# Fitting a nanobody to a Cx9C motif protein

A tyrosine on one of the target's loops offers a broad aromatic ring for a binder to lean on, close to a stretch of helical surface lined with leucines and basic residues. The target is mitochondrial Cx9C motif-containing protein 4 from Hypocreomycetidae, possibly just one domain of it, and the binder is a nanobody. All structures and outcomes here are computed, and none has been tested in the lab.

Target sequence: MDWRKGQKEDLKVNPPCHPRAFELTDCLTKNGYKEEKCQSVILSLYECCEAFYRSNGESAVSASCPKPDLLRLKLMRLREESCEPASTN

Starting nanobody: QVQLQESGGGLVQAGGSLRLSCAASGRTFSIYIMGWFRQAPGKEREFVATVRFSRGIIVYADFVKGRFTLSRDNAKNMVYLQMNSLKPEDTAVYYCGASEMQFLLIDREYYDYWGQGTQVTVSS

Here is the predicted structure of the unmutated complex.
């Protein structure tokens, strides 16, 4: 099973998205828990979590995922980091 | 709903020790992570130490350098922060935080539940 096909398989494991969360934990451990060094892995987890809530509703729970409001905030911030977020007022 | 209550803060001389406690109550069965953050005046709340309950994995901020030890009492949903060799720069309000996520993250935004804080003051 390849990584592209694994995104849908990630929703079927318990807790949903756990493989992406495990990869994030591994990245953070190797990088002194500096999130800026793990952005691609964080995005991969958040995309899985977005798919999880889209498929199951925002009342659903996965211990691998931020709550929906925080997830949306974090995804928005990741997009803004490709620009100058402090000057976008 | 989870409530967190810190205790154990106070005034101590540089080089001294304090032990902070945090008690969790309410729907604690969904809490996988508890930790300590601190906030000095004019600064952002910063990570100190956290534990993931299921594996007992503990992460400390770099500035701790072995001076603080996080421990827990599984039966009582308590975490403790033993602070030794205290320095004036450790002066802050110390907050207990808790998270329902099953993996360790240290950014304060991942912690949904917070206590009201306990003041630690280290005099030189």
């Amino acid at each position: 099973m390849d990584w592209r096909k694994g995104q849908k398989e990630d929703l079927k494991v318990n807790p949903p998205c756990h493989p992406r969360a495990f990869e994030l934990t591994d990245c953070l451990t190797k990088n002194g828990y500096k999130e800026e060094k793990c952005q691609s892995v964080i995005l991969s987890l958040y995309e899985c979590c977005e798919a999880f809530y889209r498929s199951n509703g925002e009342s659903a729970v996965s211990a691998s995922c931020p709550k929906p409001d925080l997830l949306r905030l974090k995804l928005m911030r990741l997009r803004e980091e490709s620009c100058e977020p402090a000057s976008t007022n | 709903q989870v409530q967190l209550q810190e205790s154990g803060g106070g005034l101590v001389q540089a080089g001294g020790s304090l032990r902070l406690s945090c008690a969790a109550s309410g729907r604690t069965f969904s809490i996988y992570i508890m930790g300590w953050f601190r906030q000095a005046p004019g600064k952002e709340r910063e990570f100190v130490a956290t534990v993931r309950f299921s594996r007992g994995i503990i992460v400390y901020a770099d500035f701790v350098k072995g001076r603080f030890t996080l421990s827990r009492d599984n039966a009582k949903n308590m975490v403790y922060l033993q602070m030794n060799s205290l320095k004036p720069e450790d002066t802050a309000v110390y907050y207990c935080g808790a998270s329902e996520m099953q993996f360790l993250l240290i950014d304060r935004e991942y912690y949904d539940y917070w206590g009201q804080g306990t003041q630690v003051t280290v005099s030189s």

Residues are numbered sequentially along each chain, without an antibody numbering scheme. The tyrosine is the target's Tyr33, and the nanobody makes most of its contacts through its third binding loop, CDR3. Each trial mutates the baseline, meaning the best design so far, and is compared with it.

## Trial 1: Leu104Ile

The nanobody's Leu104, in CDR3, rests against the target's Tyr33. With isoleucine in its place, predicted binding is stronger, and the mutation joins the baseline.

Ile104 meets the same ring, so the contacts alone don't explain the gain. Branching closer to the backbone may give a snugger fit or a steadier loop.

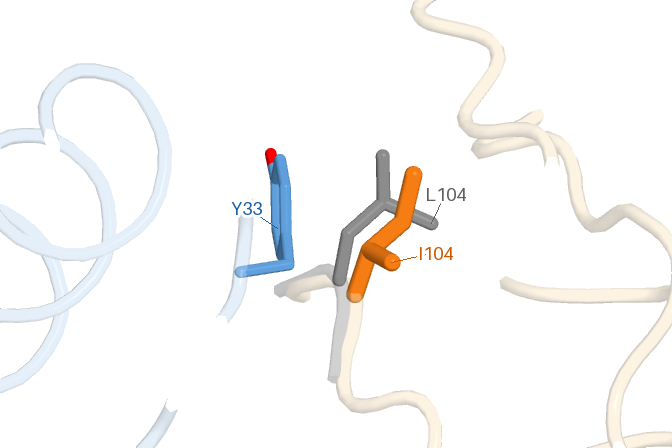
Leu104Ile beside the target's Tyr33, with the old side chain in gray, the new one in orange and the target in blue. Only one of the repeated predictions is pictured each time, with dashes for its possible hydrogen bonds; the text counts only contacts that most of the models share.

## Trial 2: Leu105Tyr

Next along CDR3, Leu105 only grazes the target's Leu28, Glu35 and Tyr46. The tyrosine variant comes out behind in the prediction and is dropped.

Tyr105 brushes the target's Leu24, Leu45 and Tyr46 without settling against them. A rigid ring may be an awkward shape for this mostly hydrophobic patch.

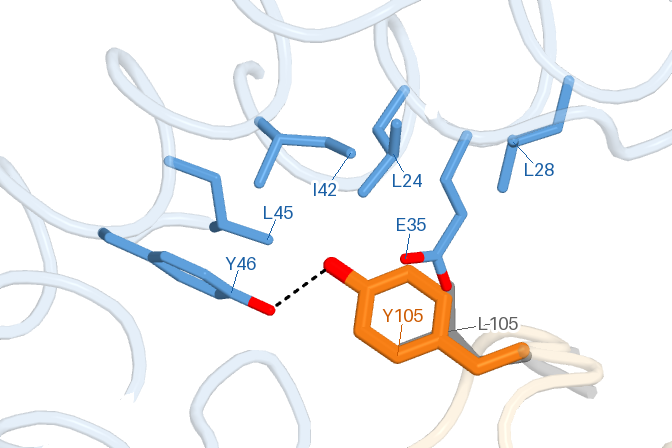
Leu105Tyr among the target's Leu24, Leu28, Glu35, Leu45 and Tyr46.

## Trial 3: Val59Phe, Glu100Val, Leu105His and Glu109Trp

In CDR2, Val59 lies against the target's Tyr33. In CDR3, Glu100 lightly touches the target's Ala63 and Lys67, Leu105 skims its patch, and Glu109 contacts Leu70 while forming salt bridges with Lys74 and Arg77. Changing them together leaves predicted affinity far lower, so the set is discarded.

The complex cannot be modelled with confidence, leaving no new contacts to read. Removing acids that face basic target residues is a plausible cost, but no single mutation can be blamed.

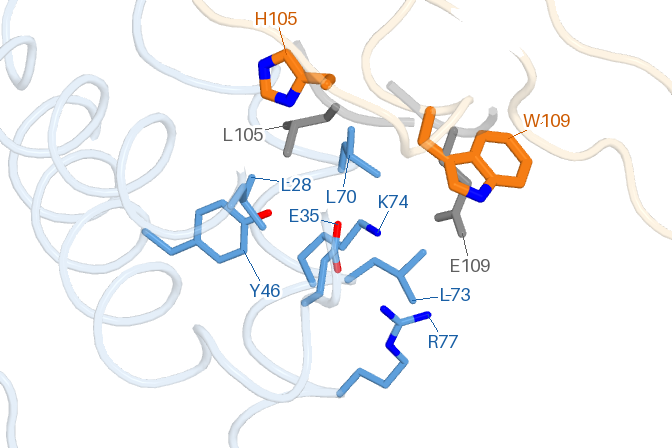
Glu109Trp and Leu105His with the target's Leu28, Glu35, Tyr46, Leu70, Lys74 and Arg77.

## Trial 4: Leu105Ile

Isoleucine now replaces the nanobody's Leu105, which sits loosely by the target's Leu28, Glu35 and Tyr46. This version underperforms in silico, and leucine stays.

Ile105 holds no lasting contact, and the nanobody's Glu109 slips off the target's Leu70. Early branching may keep the side chain from reaching the surface, so a swap that helps at one position can hurt at the next.

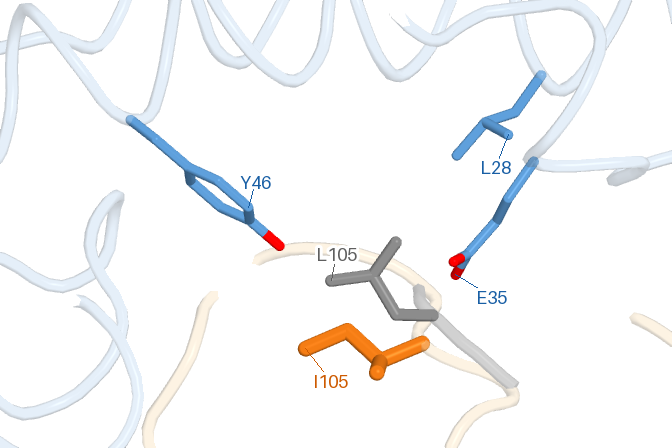
Leu105Ile near the target's Leu28, Glu35 and Tyr46.

## Trial 5: Gln102Glu

Gln102 in CDR3 touches the target's Pro15 and Ala63, and its backbone hydrogen-bonds to that of Ala63. Glutamate comes out ahead in the prediction and is carried forward.

Glu102 keeps the backbone bond and the Ala63 contact. It trades Pro15 for the target's His18 and Ser64, nestling against both and hydrogen-bonding to them. A carboxylate is a good acceptor for histidine and serine donors, which probably explains the gain.

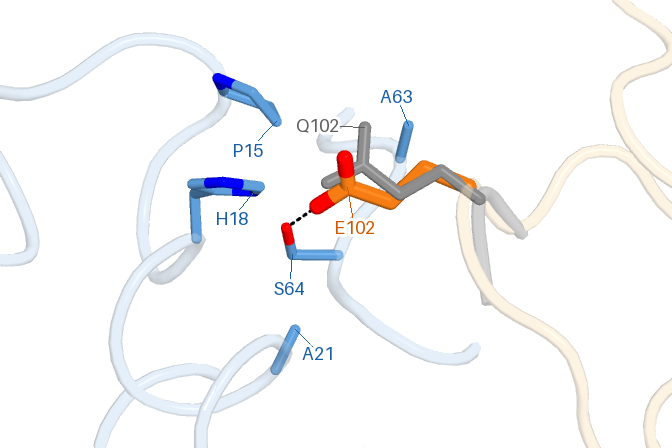
Gln102Glu with the target's Pro15, His18, Ala63 and Ser64.

## Trial 6: Val59Phe

This time the nanobody's Val59, which leans on the target's Tyr33, becomes phenylalanine on its own. Predicted binding is weaker, and valine is retained.

Phe59 reaches the target's Gly32 as well as Tyr33, but the nanobody's Ile106 loses its hold on that tyrosine. The larger side chain seems to crowd out a neighbor.

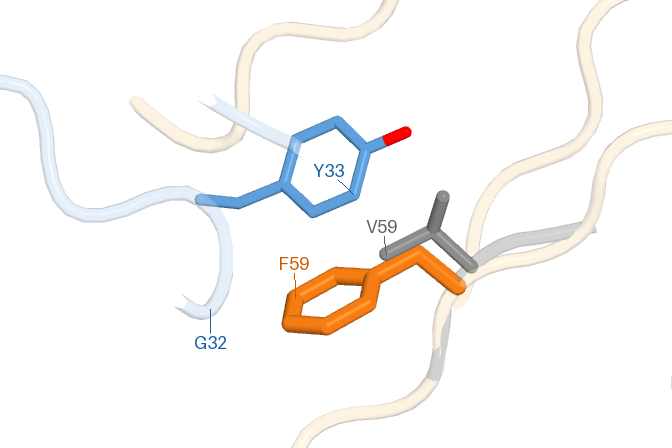
Val59Phe next to the target's Gly32 and Tyr33.

## Trial 7: Glu102Leu

The nanobody's Glu102 hydrogen-bonds to the target's His18 and Ser64 and to the backbone of Ala63. Substituting leucine lowers predicted affinity, so glutamate remains.

Leu102 keeps the backbone bond and lies against the target's Pro15 and Ala63, much as glutamine did. It cannot accept side-chain hydrogen bonds, which supports the idea that these are what make glutamate useful.

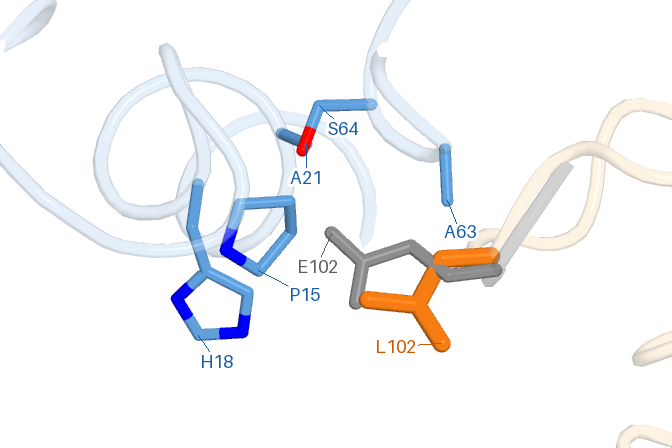
Glu102Leu with the target's Pro15, His18, Ala63 and Ser64.

## Trial 8: Met101Phe

Met101 in CDR3 covers the target's Cys65 and Pro66. The design with phenylalanine here falls behind in the prediction and is set aside.

Phe101 keeps both partners and adds the target's Ser64, so lost contacts are not the explanation. The stiffer ring may fit poorly within the loop as it currently stands.

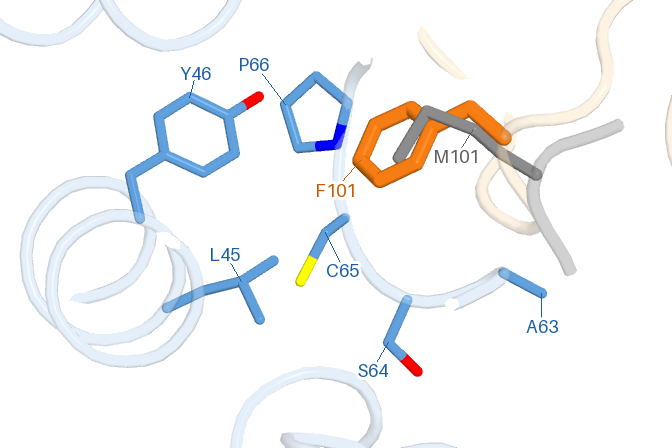
Met101Phe against the target's Ser64, Cys65 and Pro66.

## Trial 9: Ile106Val

Ile106 is another CDR3 residue in contact with the target's Tyr33. Shortened to valine, it gives weaker predicted binding, and the baseline is unchanged.

Val106 still meets the ring, and the nanobody's Glu109 gains close contact with the target's Lys74. Neither accounts for the drop, though a smaller side chain may bury less of the tyrosine.

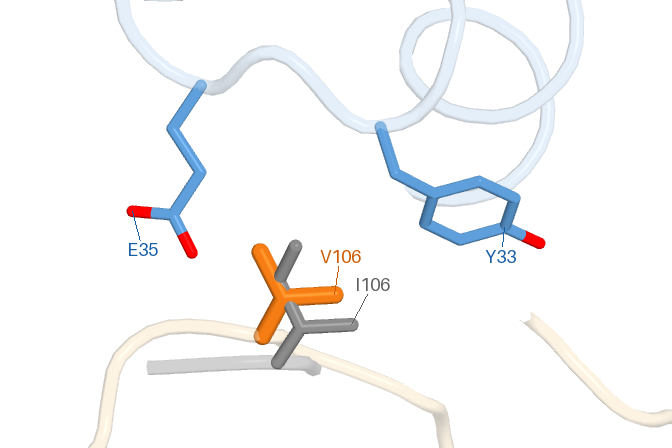
Ile106Val near the target's Tyr33 and Glu35.

## Trial 10: Val59Met

Methionine is the next replacement for the nanobody's Val59, beside the target's Tyr33. The variant underperforms in silico and is not kept.

Met59 touches the same tyrosine and finds no new partner. Taken with the phenylalanine result, this suggests that a compact side chain suits the spot.

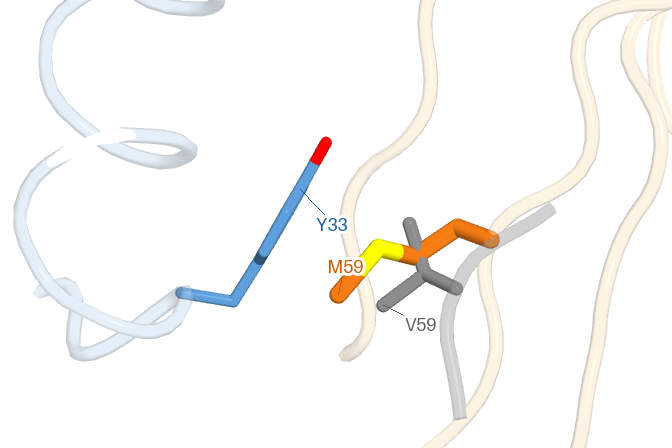
Val59Met beside the target's Tyr33.

## Trial 11: Glu102Pro, Phe103Glu, Leu105Phe and Glu109Ile

All of these lie in CDR3. Glu102 bonds to the target's His18, Ala63 and Ser64, while Phe103 sits against Ala21, Leu24, Leu45 and Ser64. Leu105 brushes the target's Leu24, Leu28 and Glu35, and Glu109 touches Leu70 and pairs with Lys74 and Arg77. The combination lands far behind in the prediction and is abandoned.

No reliable placement of the nanobody emerges. Proline cannot donate a backbone hydrogen bond, glutamate brings charge to a greasy patch, and isoleucine cannot form salt bridges. Any of these, or the ring at 105, could contribute.

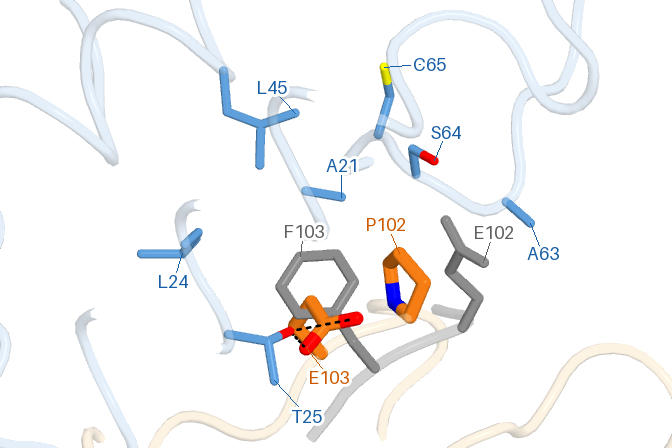
Glu102Pro and Phe103Glu with the target's Ala21, Leu24, Leu45, Ala63 and Ser64.

## Trial 12: Glu109Ala

The nanobody's Glu109, which touches the target's Leu70 and forms salt bridges with Lys74 and Arg77, is trimmed to alanine. Predicted affinity is lower, so the glutamate stays.

Ala109 has only a faint contact with Leu70, and the salt bridges are gone. This basic stretch of target helix appears to favor an acid long enough to reach it.

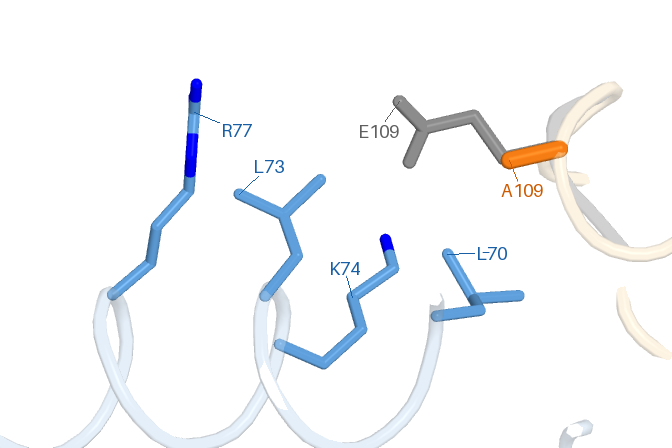
Glu109Ala facing the target's Leu70, Lys74 and Arg77.

## Trial 13: Tyr110Val

Tyr110 in CDR3 hydrogen-bonds to the target's Tyr46 and lies across Leu70 and Lys74. With valine there, predicted binding is much weaker, and the mutation is rejected.

Val110 just grazes Leu70. The nanobody's Glu109 gains close contact with the target's Lys74, while its Glu102 sits less closely against Ser64. The likely cost is losing both a broad ring and the hydroxyl at its tip.

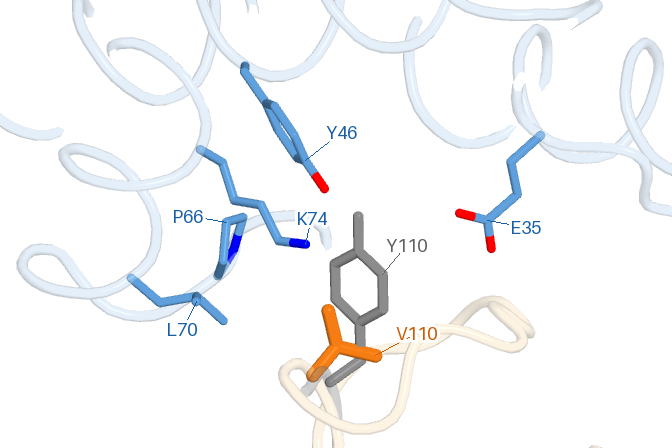
Tyr110Val with the target's Tyr46, Leu70 and Lys74.

## Trial 14: Ile57Lys

Ile57, in CDR2, makes no consistent contact with the target. A lysine here outperforms it in silico and enters the baseline.

Lys57 only brushes the target's Thr29 and Tyr33. Elsewhere, the nanobody's Glu109 settles against the target's Lys74 and its Tyr110 against Glu35, while its Glu102 eases away from Ser64. The benefit may be indirect, since the lysine's own contacts explain little.

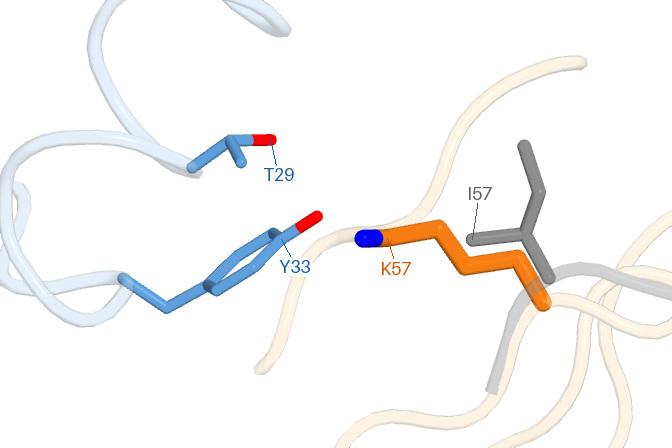
Ile57Lys near the target's Thr29 and Tyr33.

## Trial 15: Tyr32Trp, Val59Ile, Asp107Tyr and Glu109Tyr

The nanobody's Tyr32, in CDR1, touches the target's Ala63, and its Val59 touches Tyr33. In CDR3, Asp107 forms a salt bridge with the target's Lys74 but sits near the like-charged Glu35, while Glu109 lies against Leu70 and pairs with Lys74 and Arg77. Predicted affinity for the new set is much lower, and none of it is kept.

Trp32 loses regular contact, while Ile59 stays on the target's Tyr33. Tyr107 rests on the target's Glu35 and hydrogen-bonds to its backbone and to Glu36. Tyr109 lies against Leu70 and Lys74, hydrogen-bonding to the lysine, which the nanobody's Tyr110 no longer covers. The new bonds may be poor compensation for the lost salt bridges, though the mutations' effects cannot be separated.

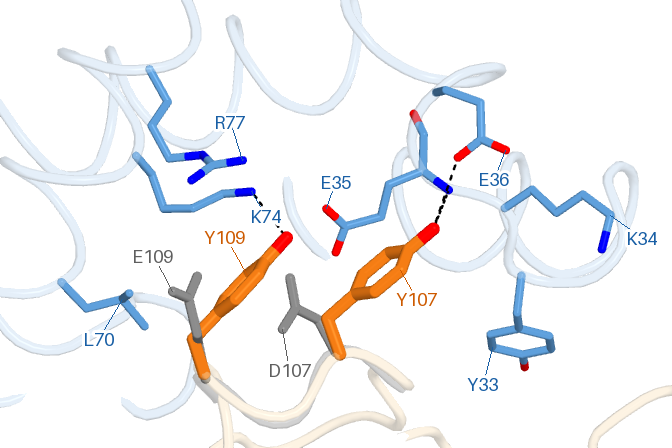
Glu109Tyr and Asp107Tyr with the target's Glu35, Glu36, Leu70, Lys74 and Arg77.

## Trial 16: Met101Phe, Phe103Val, Leu105Met and Asp112Glu

Within CDR3, Met101 covers the target's Cys65 and Pro66, and Phe103 contacts Ala21, Leu24 and Ser64. Leu105 skims the target's Leu24, Leu28 and Glu35, and Asp112 just reaches Lys67. Together, the mutations come out ahead in the prediction and form the new baseline.

Phe101 now spans the target's Leu45, Ser64, Cys65 and Pro66, while Val103 keeps Ala21 and Leu24. Met105 sits firmly against Leu28 and Glu35, and Glu112 remains marginal. The nanobody's Glu100 and Glu102 gain close contact with the target's Lys67 and Ser64, respectively. Its Glu109 lies less snugly on Leu70 and Lys74, and its Asp62 loses a salt bridge to Lys34.

Met101Phe was unfavorable alone, so context seems to matter. Shrinking position 103 may make room for the ring, but the credit belongs to the group.

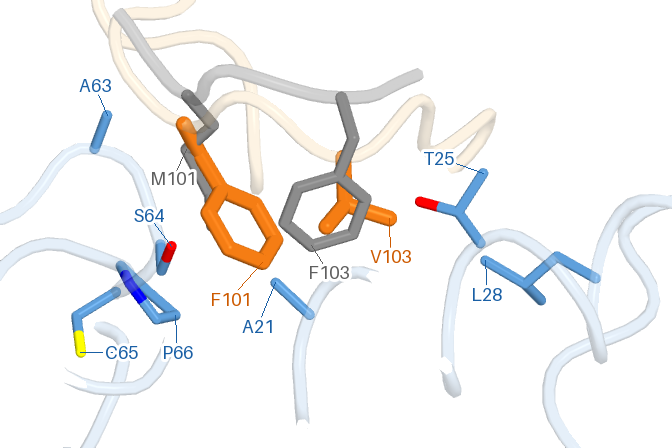
Met101Phe and Phe103Val with the target's Ala21, Ser64, Cys65 and Pro66.

## Trial 17: Met105Trp

The nanobody's Met105, resting on the target's Leu28 and Glu35, becomes tryptophan. The variant underperforms by a wide margin in silico, and methionine stays.

Trp105 keeps those partners and adds the target's Leu24 and Ile42, but the nanobody's Glu100 loses its close fit against Lys67. The bulky ring may push the loop out of position despite touching more of the target.

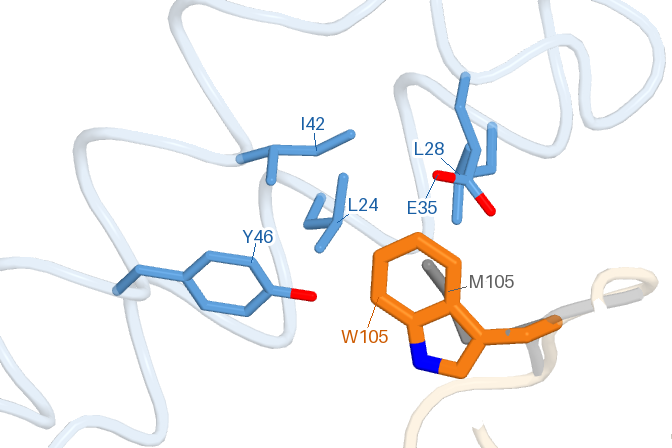
Met105Trp among the target's Leu24, Leu28, Glu35 and Ile42.

## What this target wants from a binder

The best design is the one from trial 16, carrying Ile57Lys, Met101Phe, Gln102Glu, Phe103Val, Leu104Ile, Leu105Met and Asp112Glu. Its predicted binding is far stronger than the starting nanobody's, and its interface is modelled with confidence.

Final nanobody: QVQLQESGGGLVQAGGSLRLSCAASGRTFSIYIMGWFRQAPGKEREFVATVRFSRGKIVYADFVKGRFTLSRDNAKNMVYLQMNSLKPEDTAVYYCGASEFEVIMIDREYYEYWGQGTQVTVSS

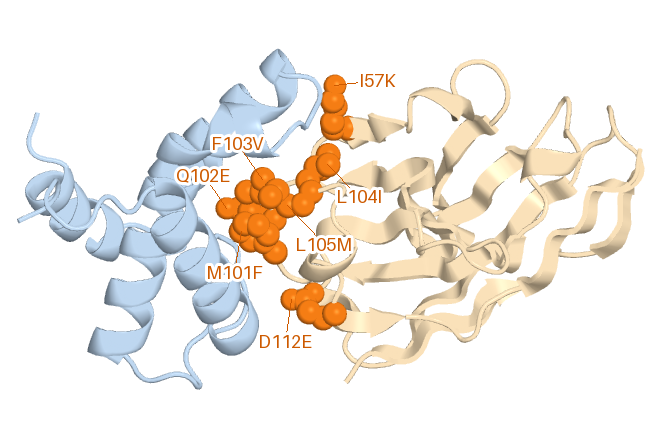
The final complex, with the target in pale blue, the nanobody in pale orange and side chains that differ from the start as orange spheres.

Around the target's Tyr33, the predictions favor branched aliphatic side chains on the nanobody: valine at 59 and isoleucine at 104 and 106. Lysine is preferred to isoleucine at nearby 57, for unclear reasons. Across the target's Ala21, Leu24, Leu28, Leu45 and Pro66, they favor the nanobody's Phe101, Val103 and Met105, which are supported only as a group, together with Glu112.

The favored polar anchors are glutamate at 102 for the target's His18 and Ser64, glutamate at 109 for Lys74 and Arg77, and tyrosine at 110 for Tyr46, Leu70 and Lys74. The nanobody's Glu100 and Asp107 also form salt bridges, with the target's Lys67 and Lys74, but neither is tested alone.

The predictions discourage rings or isoleucine at nanobody position 105, phenylalanine or methionine at 59, shortening 106 or 110, and removing the acid at 102 or 109. They favor side chains that suit their neighbors in shape and charge over those that simply touch more of the target.